A binder for the putative Se/S carrier protein-like domain-containing protein from the Terrabacteria group faces a chemically mixed site. Prolines and aliphatic side chains lie among lysine, arginine and glutamate, so covering the nonpolar surface risks stripping water from charges that then need partners. The binder here is a nanobody (VHH). All structures and effects on binding are presumably sensible guesses from structure prediction, and none is a measurement.

Target sequence: MPLRKKPACVIAFSSTSAAMAAEACFQERGLPGRIIPLPREISEGCGLSWKADPKDEEALTKALDDAGIAYDRTYLVTI

Starting nanobody: QVQLQESGGGLVQAGGSLRLSCAASGSTSGLDMMGWYRQAPGKQRELVAAILDDGKPPYANSVKGRFTISRDNAANTVYLQMNSLKPEDTAVYYCNVIIYRGDFDYDQYWGQGTQVTVSS

Backbone model:
Amino acid sequence: MPLRKKPACVIAFSSTSAAMAAEACFQERGLPGRIIPLPREISEGCGLSWKADPKDEEALTKALDDAGIAYDRTYLVTI
Amino acid sequence: QVQLQESGGGLVQAGGSLRLSCAASGSTSGLDMMGWYRQAPGKQRELVAAILDDGKPPYANSVKGRFTISRDNAANTVYLQMNSLKPEDTAVYYCNVIIYRGDFDYDQYWGQGTQVTVSS
């Protein structure tokens, strides 16, 4: 059981439909990350979110903007 | 540490129904999301439906109104009722669970997959 922590980027979405559209978009474009439930520490957003390496945040948000997929905001967290 | 066992797949004619089951066993404390993905030949794996602690389950647009996800919390089992099946639903269906381990740490597990084939 790992106890180490490292930074992660978490993208919160305004709806589960947006989160699912984002997953499809990222997969189509070969972008990294995966769906997770919205972490309990994040108080706003829908129940689904995207977890990725912080270095990929710009590519991920650019892809969402290009596809017109709405997201709430990104969070940089230590995990 | 978590084992997933899918069942319920098979061959069915268009318009028919199937019910998939997935039982989670092992270290399931913190089980946060259970869901179903599918992968058709030559395509990427796509999320079909998921069930969370609260809120309405999300569904892929292609299955809304036809598929229903549900769970039995006592048995750590998730179900996918698939009605009005179409040949386009043909795929390997994978159970997926996400377990929250605290501090933004998540474990993800996949089942071995169950084949669903819908003939025209």

Numbering is sequential along each chain and follows no antibody scheme. Replacements are always in the nanobody, and each mutant is built on, and compared with, the best design so far.

Tyr59→Leu changes a CDR2 residue that only grazes target Met20. There is reason to expect that it makes binding weaker, so Tyr59 stays. The mutant cannot be placed confidently on the target. So faint a contact hardly explains this, though the ring may help support CDR2.

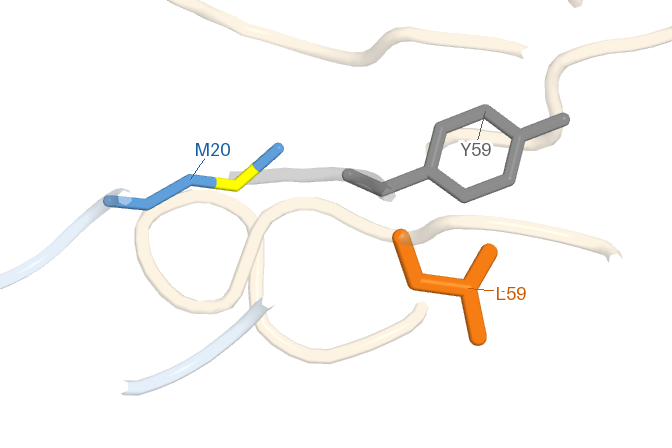
Tyr59→Leu beside target Met20, with the old side chain gray, the new one orange and target residues blue. Only one of the repeated predictions is pictured each time, with dashes for its possible hydrogen bonds; the text goes by what most predictions agree on, which may be fewer bonds.

Asp32→Glu lengthens a CDR1 side chain that rests on target Pro37. Taken on its own, it appears to favor binding in the model, and the mutant becomes the best design so far. Glu32 only brushes that proline. Elsewhere, the backbone of binder Phe104 gains a hydrogen bond to target Lys51, while binder Gln44 loses one to the backbone of target Gln27. These shifts offer no clear explanation.

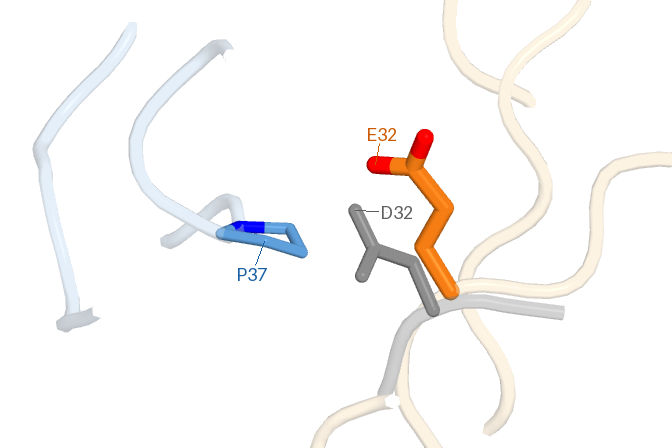
Asp32→Glu beside target Pro37.

Phe104→Met + Tyr106→Thr removes two rings from CDR3. Phe104 lies against target Pro39, Glu41 and Val77, and Tyr106 against target Ile36. On this prediction, the pair would make binding weaker, and it is dropped. Met104 contacts target Lys5 and Ile79 instead, while Thr106 gives up the packing and adds a hydrogen bond to target Arg34. Lost aromatic surface is a plausible cause, but the two effects cannot be separated.

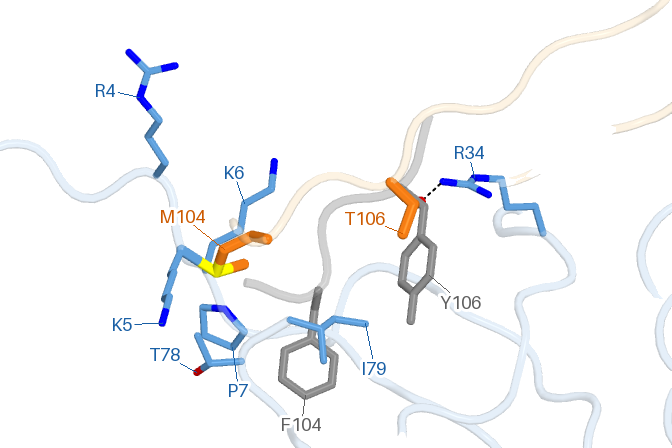
Phe104→Met + Tyr106→Thr with target Lys5, Arg34 and Ile79.

Asp103→Asn + Phe104→Tyr neutralizes a CDR3 residue lying against target Lys5 and adds a hydroxyl to the ring on target Pro39, Glu41 and Val77. This mutant's predicted binding is on par with that of the best design so far, which stands. Asn103 just reaches target Ile79, and Tyr104 keeps the phenylalanine's contacts, suggesting that there is room for the hydroxyl.

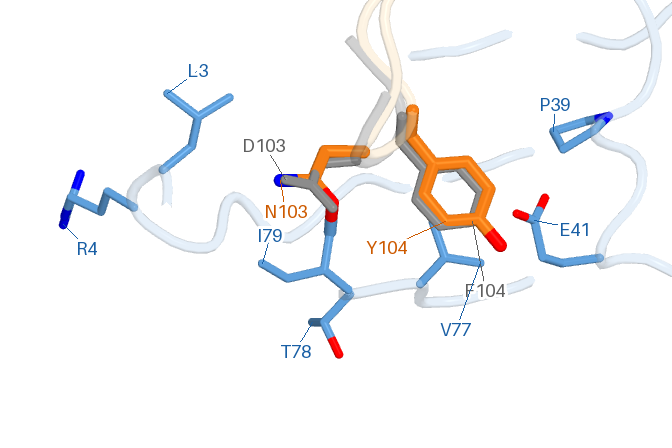
Asp103→Asn + Phe104→Tyr with target Pro39, Glu41, Val77 and Ile79.

Phe104→Trp enlarges the ring on that same patch. There is reason to expect that it makes binding neither stronger nor weaker, so Phe104 remains. The indole keeps target Pro39 and Val77 and reaches Val10 and Ile79, but leaves Glu41. The patch seems to accept a larger aromatic without rewarding it.

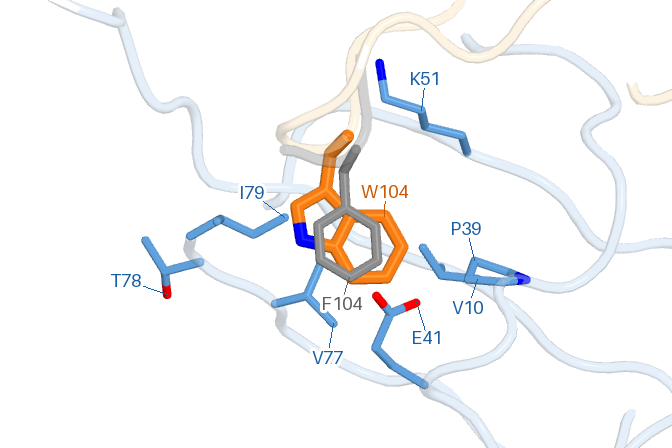
Phe104→Trp among target Val10, Pro39, Glu41, Val77 and Ile79.

Asp103→Asn alone removes the charge next to target Lys5. Taken on its own, it appears binding-neutral in the prediction and is not adopted. Asn103 still lies against the lysine and also meets target Ile79, so the negative charge seems dispensable in this design.

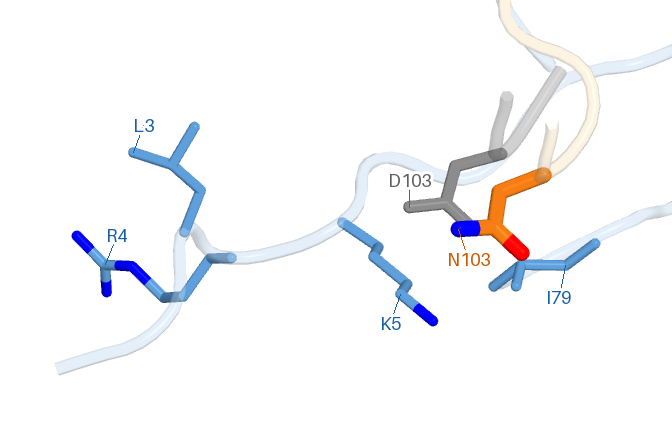
Asp103→Asn near target Lys5 and Ile79.

Ile98→Trp puts an indole where a branched CDR3 side chain meets target Pro37. On this prediction, it would make binding stronger, and it is carried forward. Trp98 keeps the proline contact and hydrogen-bonds to the backbone of target Ile35. Binder Tyr100 and the Phe104 backbone also form hydrogen bonds to target Glu41, the latter leaving target Lys51. A flat ring with an NH donor probably suits a strand offering both a proline and exposed backbone.

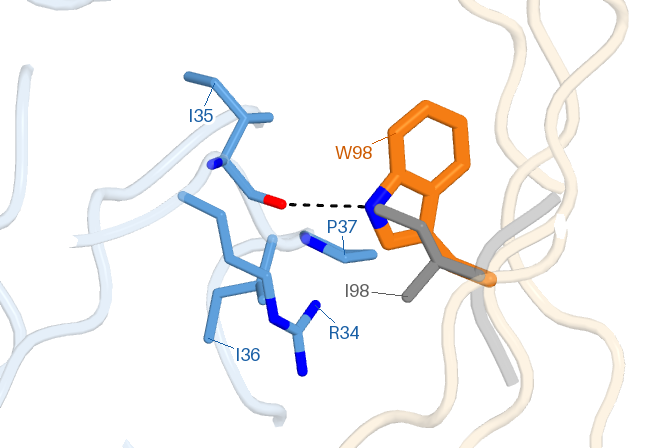
Ile98→Trp along target Arg34, Ile35, Ile36 and Pro37.

Tyr100→Phe takes the hydroxyl from a CDR3 residue hydrogen-bonded to target Glu41. This mutant's computed binding is far weaker than that of the best design so far, and Tyr100 is retained. Phe100 finds no lasting contact. The Phe104 backbone also loses its bond to that glutamate, and binder Tyr106 and Gln108 release target Pro39 and Arg34. The phenol apparently helps position much of the loop.

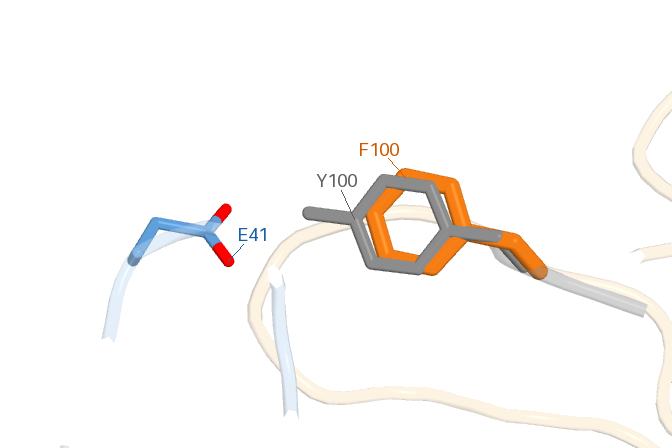
Tyr100→Phe beside target Glu41.

Pro58→Arg replaces a CDR2 residue nestled against target Thr16, Met20 and Leu48. There is reason to expect that it makes binding much weaker, and it is set aside. No reliable pose emerges. A long, charged side chain probably fits this largely nonpolar spot poorly, and the loop also loses proline's rigidity.

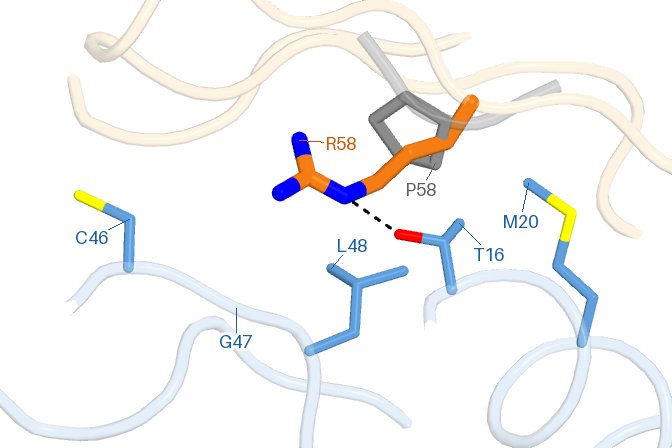
Pro58→Arg with target Thr16, Met20 and Leu48.

Asp105→Gly + Gln108→Leu alters CDR3 residues that form, respectively, a salt bridge with target Lys51 and a hydrogen bond to target Arg34. Taken together, they appear to disfavor binding in the model, and neither is kept. Gly105 merely skims target Ile79, Leu108 skims the arginine, and binder Trp98 loses its bond to the target Ile35 backbone. Leaving basic residues without polar partners may be the cost, though either replacement could be responsible.

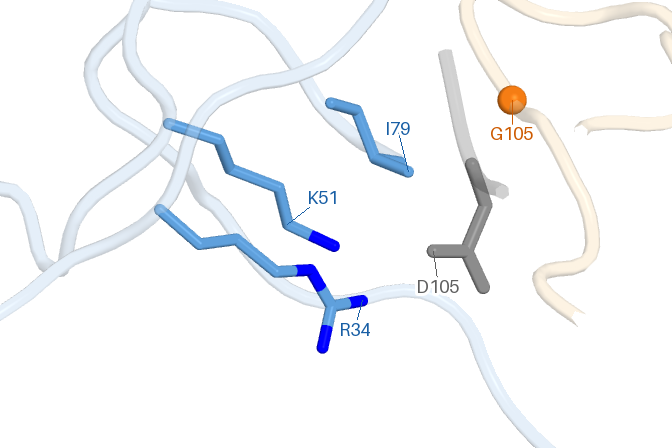
Asp105→Gly with target Arg34, Lys51 and Ile79.

Leu52→Ile moves the branch point of a CDR2 side chain in light contact with target Pro37 and Gly47. On this prediction, binding would be essentially no different, and Leu52 stays. Ile52 makes no persistent contact, and binder Pro58 slips off target Met20. Position 52 seems to contribute little at this stage.

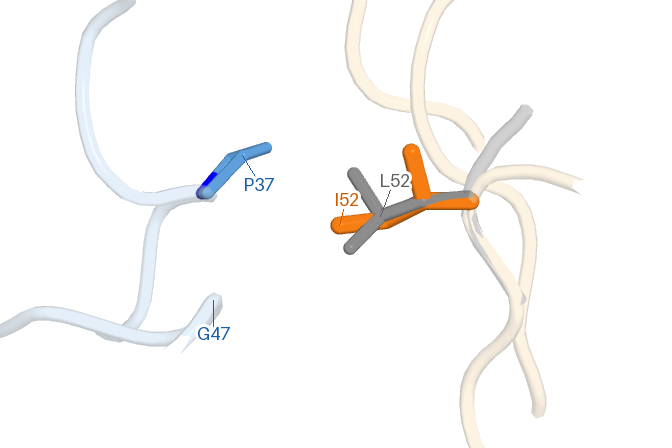
Leu52→Ile near target Pro37 and Gly47.

Asp103→Glu + Phe104→Glu places two glutamates in CDR3. In the best design so far, Asp103 forms a salt bridge with target Lys5, Phe104 covers target Pro39, Glu41, Ile42, Val77 and Ile79, and both backbones hydrogen-bond to that glutamate. The mutant's predicted binding is far weaker, so it is discarded. Its placement is uncertain. A carboxylate on a nonpolar patch beside another acid is a likely liability, but neither replacement is tested alone.

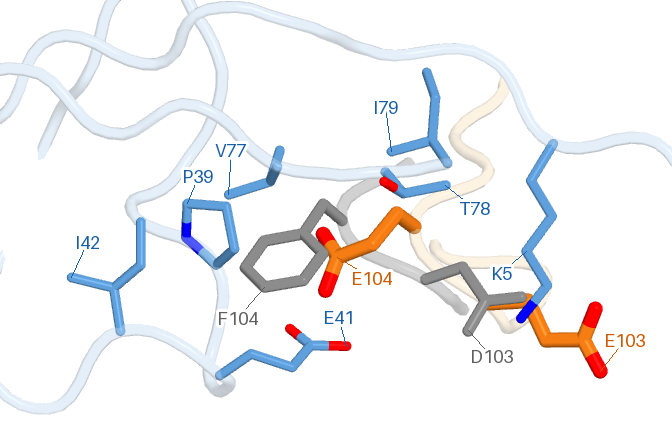
Asp103→Glu + Phe104→Glu laid onto the earlier design's pose, with target Lys5, Pro39, Glu41, Ile42, Val77 and Ile79.

Tyr59→His + Asp103→Gln changes the ring grazing target Met20 and the acid paired with target Lys5. There is reason to expect that the combination makes binding much weaker, and it goes no further. The model settles on no convincing pose. This echoes Tyr59→Leu, although the loss of the aspartate could also contribute.

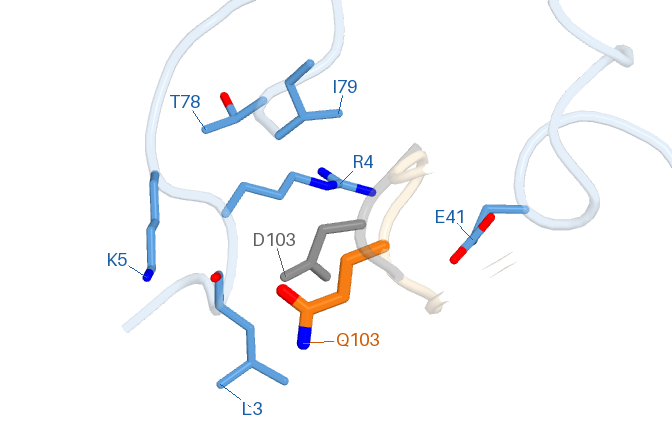
Asp103→Gln with target Lys5, Glu41 and Ile79.

Pro58→Leu + Tyr59→Arg replaces the CDR2 proline on target Thr16, Met20 and Leu48, along with its neighbor at the edge of that methionine. Taken together, they appear to disfavor binding strongly in the prediction, and both original residues stay. Again the complex has no dependable geometry. Each position has already proved sensitive alone, so either replacement might disturb the loop.

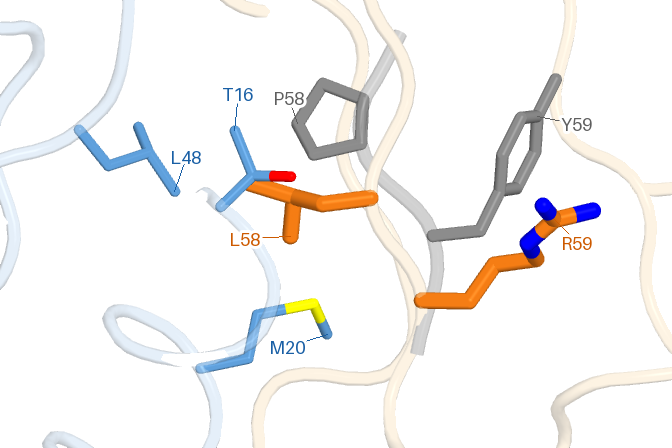
Pro58→Leu + Tyr59→Arg with target Thr16, Met20 and Leu48.

Phe104→Leu puts an aliphatic side chain in place of the ring spanning target Pro39, Glu41, Ile42, Val77 and Ile79. On this prediction, it would make binding far weaker, and it is not retained. Of those partners, Leu104 keeps only Pro39 and Val77, and it shifts toward target Lys51. Binder Tyr100 and Asp103 lose their links to target Glu41 and Lys5. Hydrophobicity alone seems insufficient, since a broad ring may be needed to seat the loop.

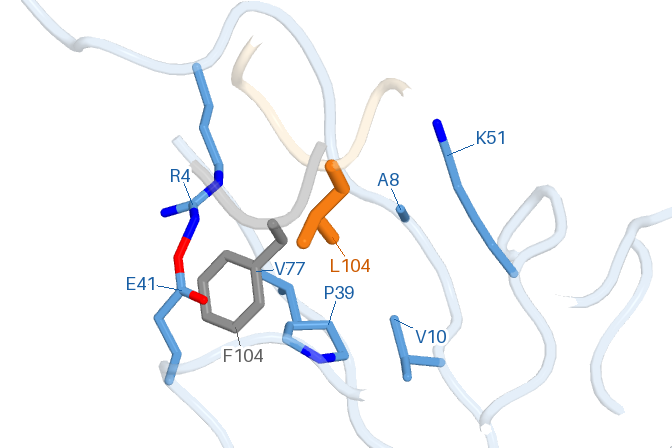
Phe104→Leu with target Pro39, Glu41, Lys51 and Val77.

Phe104→Ser puts a small polar residue on the same patch. This mutant's modelled binding is far weaker than that of the best design so far, so Phe104 stays. Ser104 hydrogen-bonds to target Glu41 but loses the ring's packing, and binder Trp98 loses its bond to the target Ile35 backbone. A hydrogen bond apparently cannot repay so much uncovered nonpolar surface.

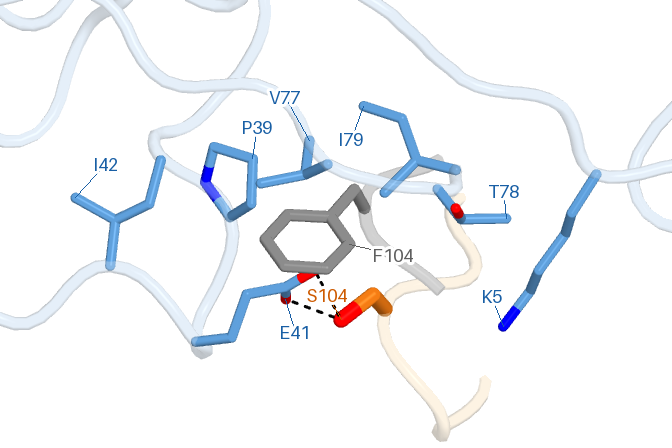
Phe104→Ser with target Pro39, Glu41, Ile42, Val77 and Ile79.

Pro57→Thr + Asp103→Ile changes a CDR2 residue with no stable target contact and the CDR3 acid linked to target Lys5 and Glu41. There is reason to expect that the pair makes binding much stronger, and it becomes the best design so far. Thr57 likewise stays clear of the target, while Ile103 rests against the glutamate and hydrogen-bonds to the lysine through its backbone. At target Glu23, a backbone hydrogen bond from binder Leu47 takes over from binder Tyr37. Trading an acid for packing beside Glu41 may help, but so might a more flexible CDR2, and neither replacement can claim the credit alone.

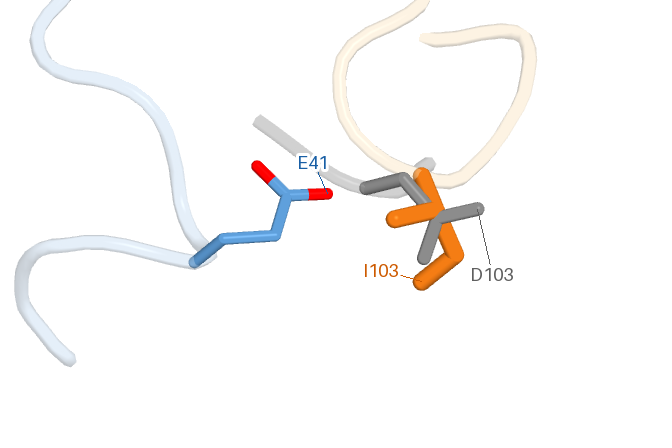
Asp103→Ile beside target Glu41, with the old binder laid onto the new pose.

Tyr100→Arg replaces the phenol that leans on target Arg40 and hydrogen-bonds to target Glu41. Taken on its own, it appears to disfavor binding sharply in the model, and Tyr100 stays. Arg100 forms a salt bridge with the glutamate but leaves the arginine, and the backbone bonds of binder Ile103 and Phe104 to the target disappear. Together with Tyr100→Phe, this suggests that the position needs a ring and a hydroxyl in combination.

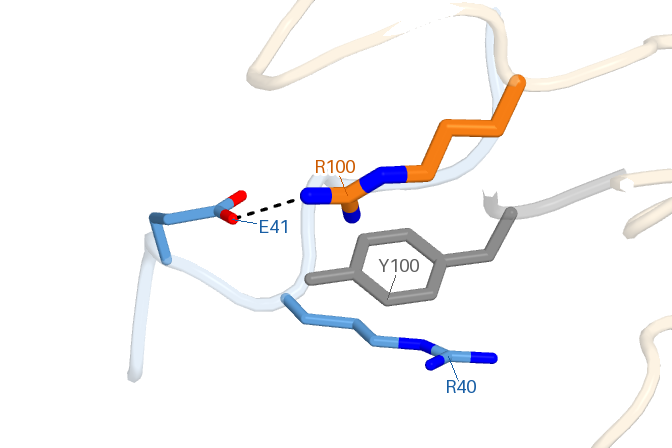
Tyr100→Arg with target Arg40 and Glu41.

The best design overall carries Asp32→Glu + Pro57→Thr + Ile98→Trp + Asp103→Ile. It is predicted to bind far better than the starting nanobody, with a confidently modelled interface.

Final nanobody: QVQLQESGGGLVQAGGSLRLSCAASGSTSGLEMMGWYRQAPGKQRELVAAILDDGKTPYANSVKGRFTISRDNAANTVYLQMNSLKPEDTAVYYCNVWIYRGIFDYDQYWGQGTQVTVSS

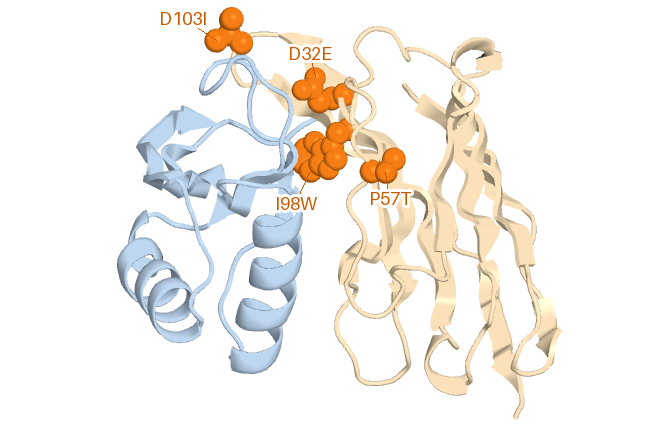
The whole final complex, with the target pale blue, the binder pale orange and side chains that differ from the start as orange spheres.

For this target, the predictions favor an interface carried by CDR3 aromatics. Trp98 covers target Arg34, Ile36 and Pro37, and Tyr100 packs against target Arg40 while hydrogen-bonding to Glu41. Position 104 needs a ring for the patch around target Pro39, Val77 and Ile79. Phenylalanine serves, and tyrosine and tryptophan are tolerated in an earlier design. Outside CDR3, the predictions favor Glu32, which ends in a salt bridge with target Arg40, and an intact Pro58 and Tyr59 near target Met20. Ile103 and Thr57 are supported as a pair, and Tyr106, Asp105 and Gln108 look worth keeping, though each is changed only in combination.

The predictions argue against nonaromatic residues at 104, phenylalanine or arginine at 100, and disruption of 58 and 59. They also caution against judging a replacement by its charge pairs, since predicted binding falls with a new salt bridge at 100 and rises in a mutant that gives one up at 103.